The binder covers a largely nonpolar surface of a DUF7710 domain-containing protein from Acinetobacter, where short helices and loops display isoleucine and phenylalanine side chains beside a pair of strands. All structures and binding effects described here are a prediction model's plausible estimates, not measurements.

Target sequence: MNSHNSIFIFKAENAALTSAVFSSFESMCDWIQKYYLSGMVIEYPLDVSSYDWAVENGYFARKSPIDSAPIFIASFVSAYQKQWHFKHGEILEEITEENQQ

Starting binder: MSSKEILKEGYERLKKEVEEAGKEEAVKIAKEVAEELKEHEDKELEDLMKAVLRQIEEDGKRMSSLMTKDIILNRMSAVILEAINQ

Predicted starting complex, target first:
Amino acid sequence: MNSHNSIFIFKAENAALTSAVFSSFESMCDWIQKYYLSGMVIEYPLDVSSYDWAVENGYFARKSPIDSAPIFIASFVSAYQKQWHFKHGEILEEITEENQQ
Amino acid sequence: MSSKEILKEGYERLKKEVEEAGKEEAVKIAKEVAEELKEHEDKELEDLMKAVLRQIEEDGKRMSSLMTKDIILNRMSAVILEAINQ
Repeated sequence: MNSHNSIFIFKAENAALTSAVFSSFESMCDWIQKYYLSGMVIEYPLDVSSYDWAVENGYFARKSPIDSAPIFIASFVSAYQKQWHFKHGEILEEITEENQQ
Repeated sequence: MSSKEILKEGYERLKKEVEEAGKEEAVKIAKEVAEELKEHEDKELEDLMKAVLRQIEEDGKRMSSLMTKDIILNRMSAVILEAINQ
């Protein structure tokens, strides 16, 4: 996550809320594997919003006033955040190119 | 049909397509929702959907199909909830 520490947040398949936060991907994977869980993991930068992180890193460019509307900011997630899908403890998706540094 | 119903219907369509491959289909559904919002004179919601779509199209080469679908669903859900709470 560039100049910010990374955290990993888990949301179970078909759940409305997230249920786990880990500071390492390995720990998150171990927990998911332990209980054969299904859901999605997204990497977030610590202490900065996804929106502000994307803007400051050039991953999102504001082009109109609606790009700064409260609901747009509050619900923002970037494709530059790594994301993994798990099914019964196993990953279904590959890490994005942003992960290959 | 109200703007809230248009958004909710689009979300349900996309959610039912969970097992389909192809980020192109997810983007197509979201574009259809934006076009329907245009016809219902809800400029703020139309603009919000367009901003979401623009962000996703610019990012799309970096996304898998599942990631694209999940991002659209999450963003549409947030917009629906905001519209309902007005």

The binder meets this surface with its third and fourth helices and the loop between them. Each step mutates the reference, the best design so far, and is compared with it.

## Step 1: Q55V+E58Q

Binder Gln55 lies against target Phe60 and Phe76 and hydrogen-bonds to the Val77 backbone, while binder Glu58 forms a salt bridge with target Lys63. The double mutant is a poorer predicted binder and cannot be placed reliably. Valine offers no side-chain hydrogen bond and glutamine no charge, so either loss could matter.

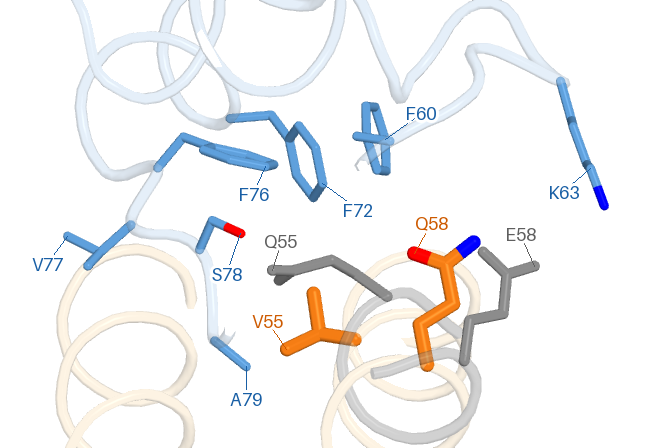
Q55V+E58Q near target Phe60, Lys63, Phe76 and Val77, with old side chains gray, new ones orange and target residues blue. Here and below, any dashes link polar atoms that lie close in one sampled model; the text follows the consensus of the predictions, so the two can differ.

## Step 2: L48I+R75P

Binder Leu48 touches target Ile66 and Ile71. Arg75, in the fourth helix, rests on target Phe72, Ser75 and Phe76 and hydrogen-bonds to the first two. Predicted affinity is lower, with no dependable pose. Proline would erase those bonds and strain the helix, though isoleucine's different branching may contribute.

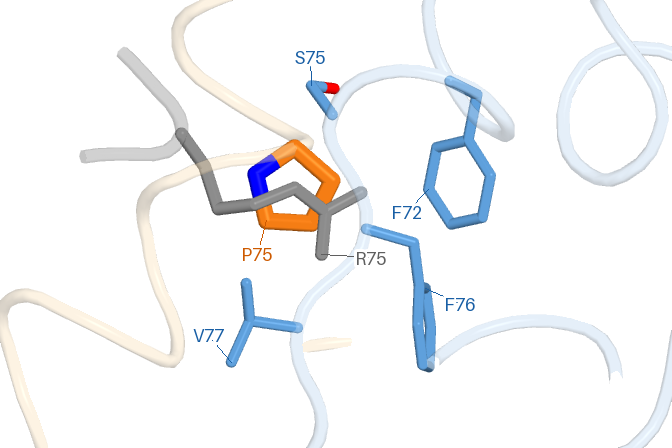
R75P beside target Phe72, Ser75 and Phe76.

## Step 3: R62Y

From the binder's loop, Arg62 hydrogen-bonds to target Tyr80 and pairs with Glu98. The variant ranks worse, and its placement is uncertain. Tyrosine probably cannot match arginine's flexible reach and positive charge.

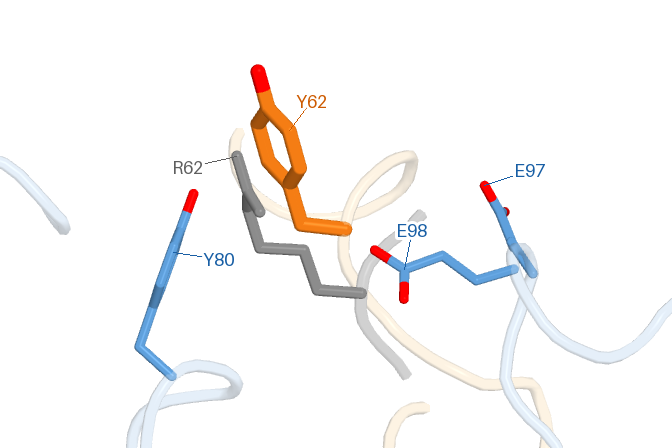
R62Y near target Tyr80 and Glu98.

## Step 4: R54Q+E58K

Binder Arg54 contacts target Phe60 and Lys63 and forms a salt bridge with Asp67; binder Glu58 pairs with that same lysine. The modelled interaction gets weaker, and no clear arrangement emerges. Both salt bridges become impossible, and the new lysine may repel target Lys63.

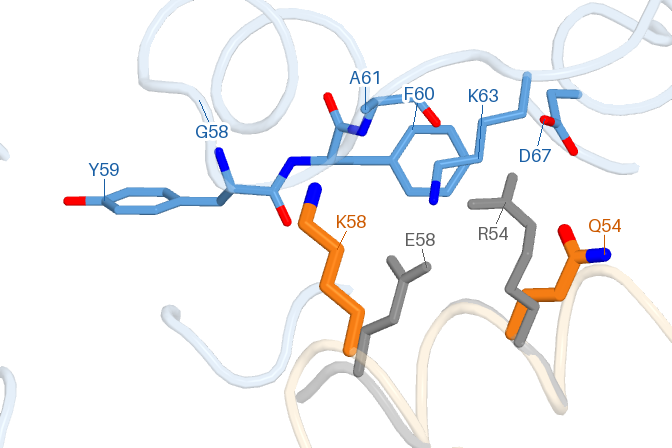
R54Q+E58K laid onto the earlier design's pose, near target Phe60, Lys63 and Asp67.

## Step 5: E44Y+E82D

Binder Glu44, in the third helix, only grazes target Ile66, and Glu82, in the fourth, leans on target Ile71. This pair ranks better and becomes the reference. Tyr44 covers target Ile66 and Ala69, while Asp82 makes no consistent contact. Binder Met67 also gains target Ala79, and binder Val79 gains target Ile71. An aromatic ring plausibly suits this nonpolar patch better than a carboxylate, but neither mutation is tested alone.

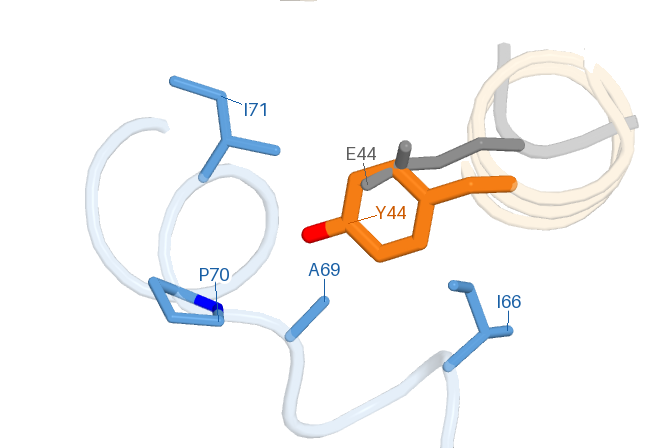
E44Y beside target Ile66 and Ala69.

## Step 6: V52P

Binder Val52 sits against target Phe72. Predicted affinity is far lower, and the complex has no trustworthy pose. Proline lacks a backbone NH and probably distorts the third helix, which carries much of the interface.

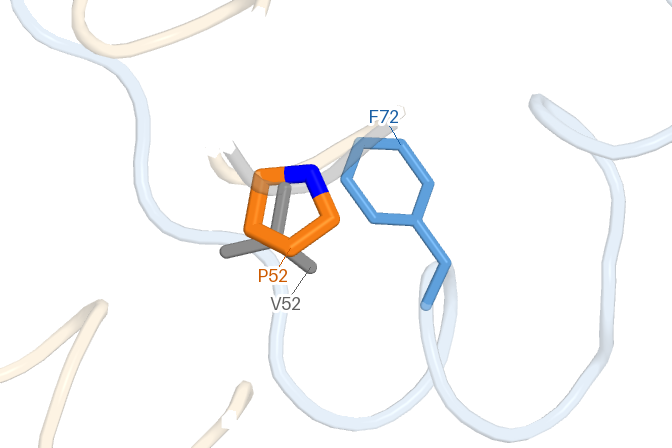
V52P beside target Phe72.

## Step 7: R75Q+A78E

Binder Arg75 spans target Phe72, Ser75 and Phe76, and nearby Ala78 just brushes target Ile71. The result is a much poorer predicted binder without a settled position. Shortening the arginine and putting a charge beside a hydrophobic residue could both be costly.

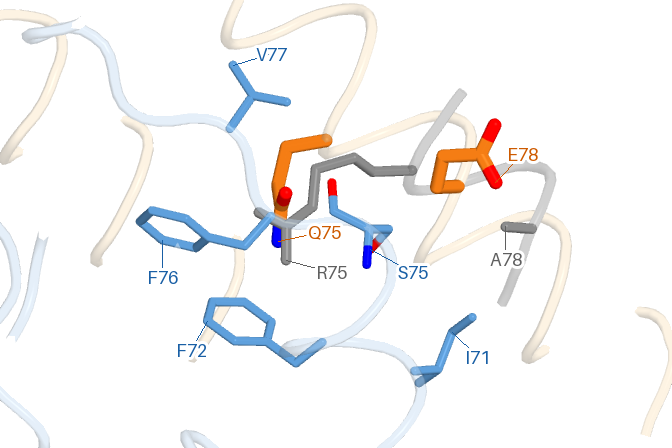
R75Q+A78E near target Ile71, Phe72, Ser75 and Phe76.

## Step 8: L48T

Binder Leu48 bridges target Ile66 and Ile71. With threonine, the modelled interaction gets weaker. The new side chain hardly reaches either isoleucine, suggesting that the site needs leucine's length and nonpolar bulk.

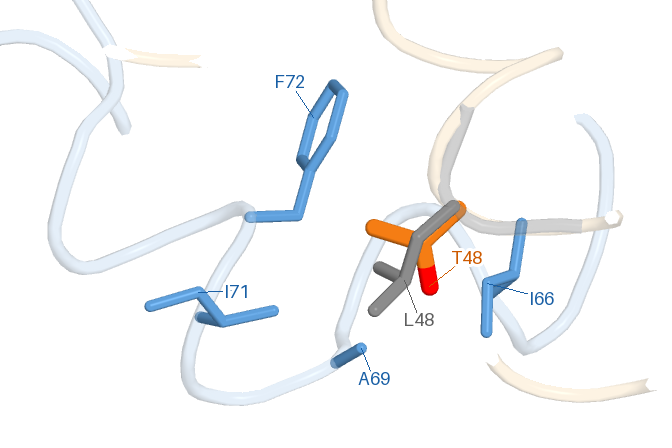
L48T near target Ile66 and Ile71.

## Step 9: K61E

Lys61, in the binder's loop, has no lasting contact with the target. Reversing its charge gives higher predicted affinity, and the mutation is kept. Glu61 also stays clear of the target, although binder Ser64 gains a hydrogen bond to target Gln83. The loop may shift, but the contacts offer no direct explanation.

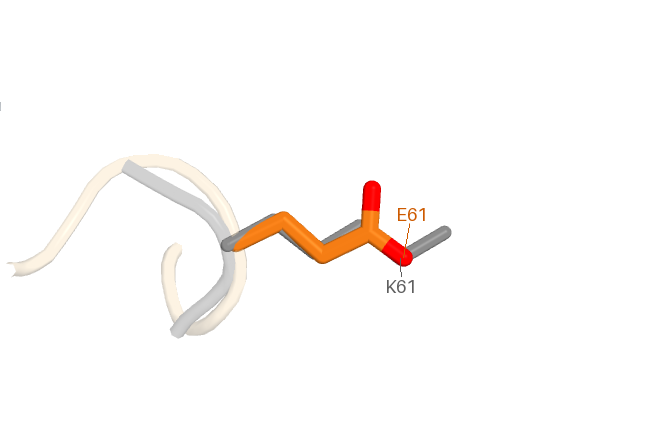
K61E, with no target residue close enough to be drawn.

## Step 10: A51F+M63R

Binder Ala51 fits against target Phe72, and Met63, in the loop, against target Ala79. The variant ranks far worse and yields no credible pose. A phenyl ring may overcrowd the space of a methyl group, though the arginine's share is unknown.

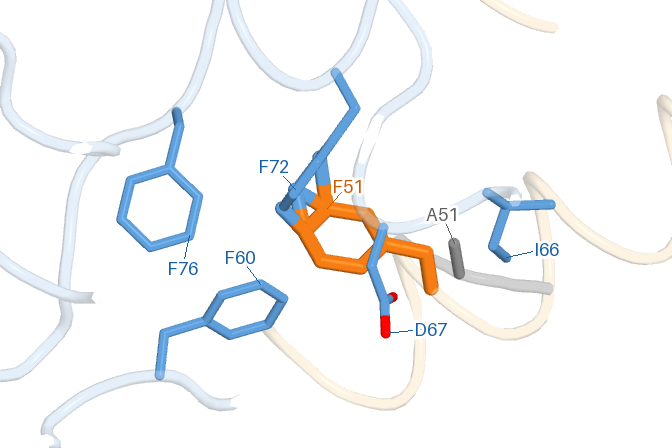
A51F among target Phe60, Ile66, Phe72 and Phe76.

## Step 11: Y44L+R75K

Binder Tyr44 covers target Ile66 and Ala69, while Arg75 lies along target Phe72, Ser75 and Phe76. Predicted affinity is much lower, and the binding geometry is unresolved. Lysine keeps the charge but lacks arginine's flat group of several hydrogen-bond donors, and leucine offers less surface than tyrosine. Either could be responsible.

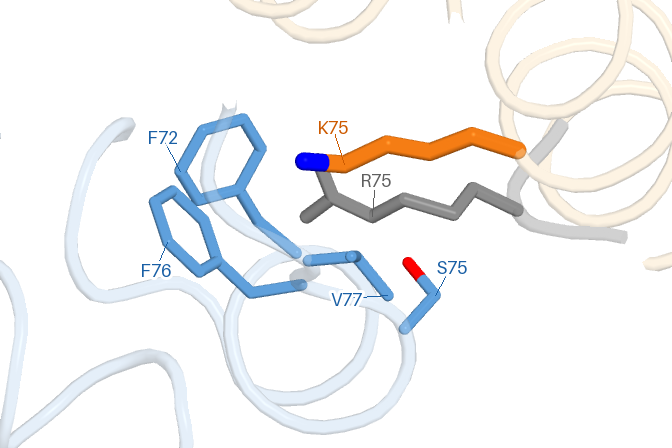
R75K beside target Phe72, Ser75 and Phe76.

## Step 12: Y44S+V79T

Binder Tyr44 and Val79 rest on the target's Ile66–Ala69 patch and Ile71, respectively. The modelled interaction gets far weaker. The binder shifts, Ser44 scarcely meets target Ile66, and Thr79 only skims target Ile71 and Ser75. Two hydroxyl-bearing replacements probably leave this hydrophobic region poorly covered.

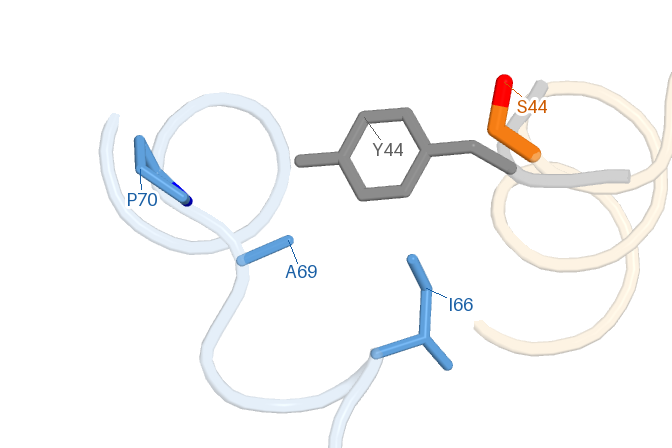
Y44S near target Ile66, Ala69 and Pro70.

## Step 13: R75Q

Binder Arg75 touches target Phe72, Ser75 and Phe76, with hydrogen bonds to two backbone positions and the serine side chain. The single mutant ranks worse. Gln75 retains only a hydrogen bond to target Ser75. A few contacts appear elsewhere, but others vanish, including that of binder Tyr44 with target Ala69. Glutamine seems too short to serve both aromatic rings and backbone.

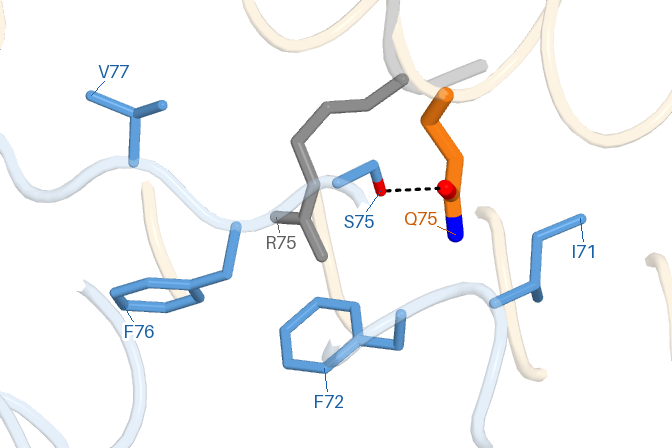
R75Q near target Phe72, Ser75 and Phe76.

## Step 14: E58P

Binder Glu58, in the third helix, pairs with target Lys63. The proline variant is a far poorer predicted binder, with no reliable docking position. Losing the salt bridge and disturbing the helix are both plausible causes.

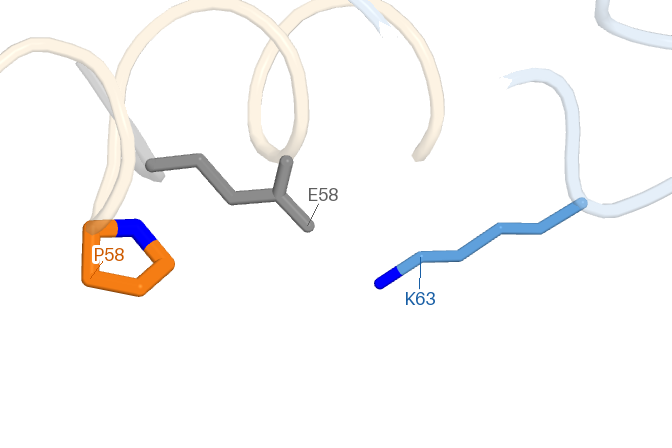
E58P near target Lys63.

## Step 15: M63D+M67A

In the binder's loop, Met63 touches target Ala79, and Met67 touches target Val77 and Gln83. Predicted affinity is higher, making this the new reference. The pose shifts: Asp63 lightly touches target Lys82, and the Ala67 backbone hydrogen-bonds to target Gln83. Binder Asp59 and Ile71 engage target Ala79, and binder Asn74 bonds to the target Ser75 backbone, while a few earlier polar contacts disappear. Removing two bulky side chains may let the loop settle closer, though their separate effects are unknown.

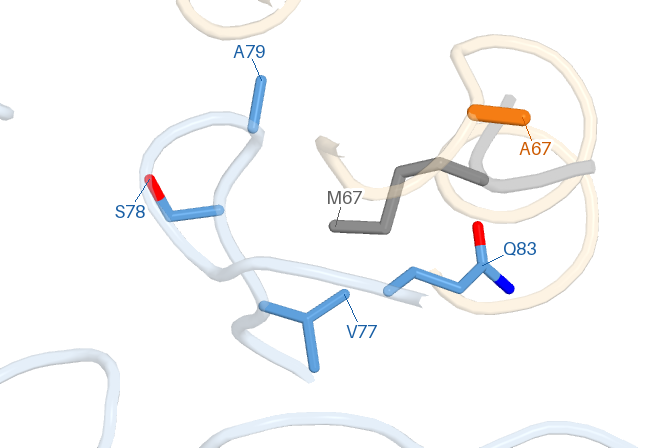
M67A near target Val77, Ala79 and Gln83.

## Step 16: L66K+R75Q

Binder Leu66 now nestles among target Ile42, Val77, Gln81 and Gln83, sharing a backbone hydrogen bond with Gln81. Binder Arg75 still spans target Phe72, Ser75 and Phe76. The combination ranks far worse. Lys66 moves to target Met40, His85 and Glu94, and Gln75 holds only target Ser75. New bonds from binder Glu58 and Arg62 apparently cannot offset the lost nonpolar packing.

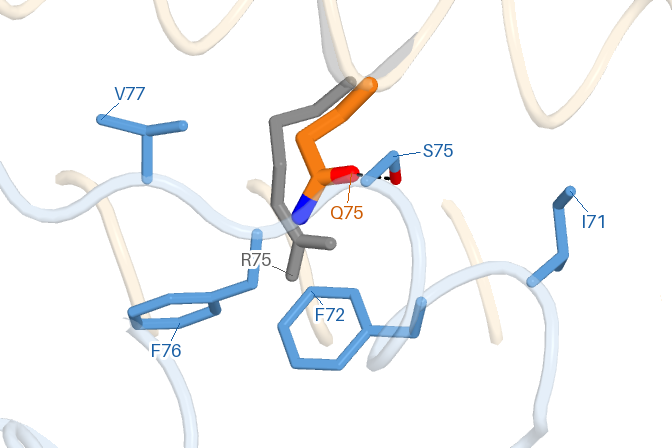
R75Q beside target Phe72, Ser75 and Phe76.

## Step 17: R75Q

In this reference, binder Arg75 bonds to the target Phe72 backbone and Ser75, and also reaches Phe76. With glutamine, the modelled interaction gets weaker. Both hydrogen bonds survive, but the Phe76 contact goes, as does that of binder Ile71 with target Ala79. Arginine's length therefore appears to matter. The decline is smaller than in step 16, suggesting that L66K adds its own cost.

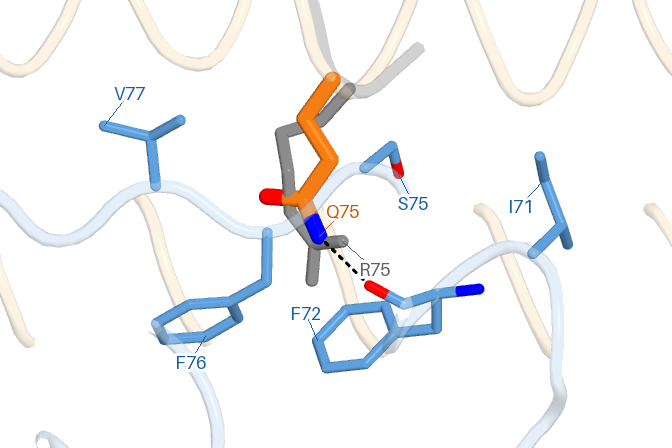
R75Q near target Ile71, Phe72, Ser75 and Phe76.

## Step 18: A51S+L66E

Binder Ala51 meets target Phe72, and Leu66 fills the site beside target Ile42 and Val77. Predicted affinity is far lower. Ser51 keeps its Phe72 contact and adds a hydrogen bond to target Asp67, but Glu66 leaves the leucine's site for target His85 and the like-charged Glu93. Neither charge stays in that site, which suggests a need for a hydrophobic residue, although both are tested with another mutation.

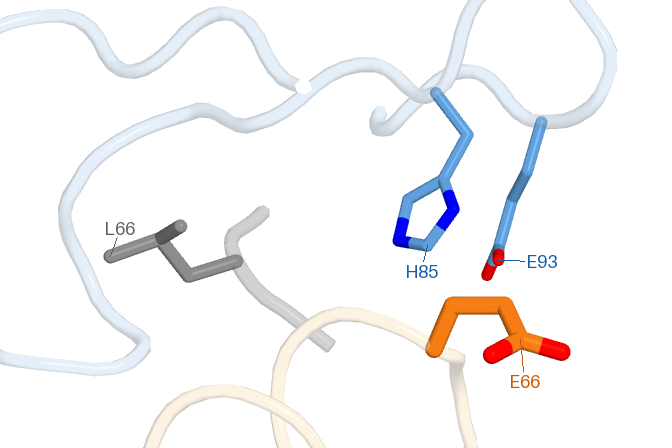
L66E near target His85 and Glu93, with the old binder laid onto the new pose.

## What the target asks of a binder

The best design comes from step 15 and carries E44Y+K61E+M63D+M67A+E82D. It ranks far better than the start, and its interface is modelled with confidence.

Final binder: MSSKEILKEGYERLKKEVEEAGKEEAVKIAKEVAEELKEHEDKYLEDLMKAVLRQIEEDGERDSSLATKDIILNRMSAVILDAINQ

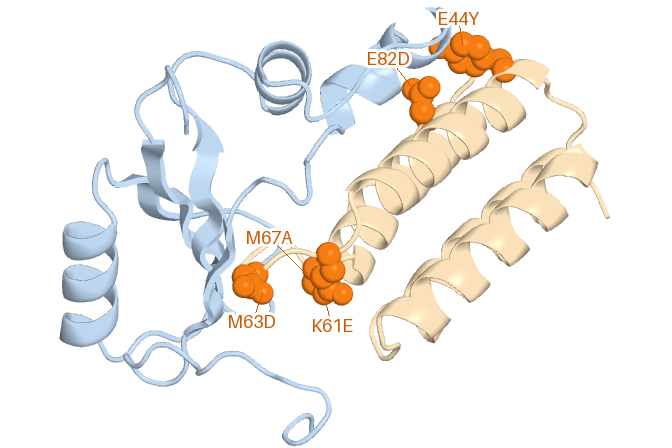
The whole final complex, with the target pale blue, the binder pale orange and side chains that differ from the start as orange spheres.

The predictions favor nonpolar cover for target Ile66, Ala69, Ile71 and Phe72, supplied by binder Tyr44, Leu48, a small Ala51, Val52 and Val79. Binder Leu66 does similar work at target Ile42 and Val77. Arginine is preferred at binder position 75, where it combines aromatic contact with hydrogen bonding, and at position 62, facing target Tyr80. These two and Leu48 have support from single mutations; most other preferences rest on paired changes.

Around this core, the favored design keeps binder Gln55 and Asp59 bonded to the target backbone, and binder Arg54 and Glu58 paired with target Asp67 and Lys63. Its loop has acidic residues at 61 and 63 and alanine at 67, and forms backbone hydrogen bonds with target Gln81 and Gln83. The predictions argue against proline in the contact helices, small polar residues over the isoleucines, bulk at binder position 51, charge at 66 and shorter substitutes for Arg75.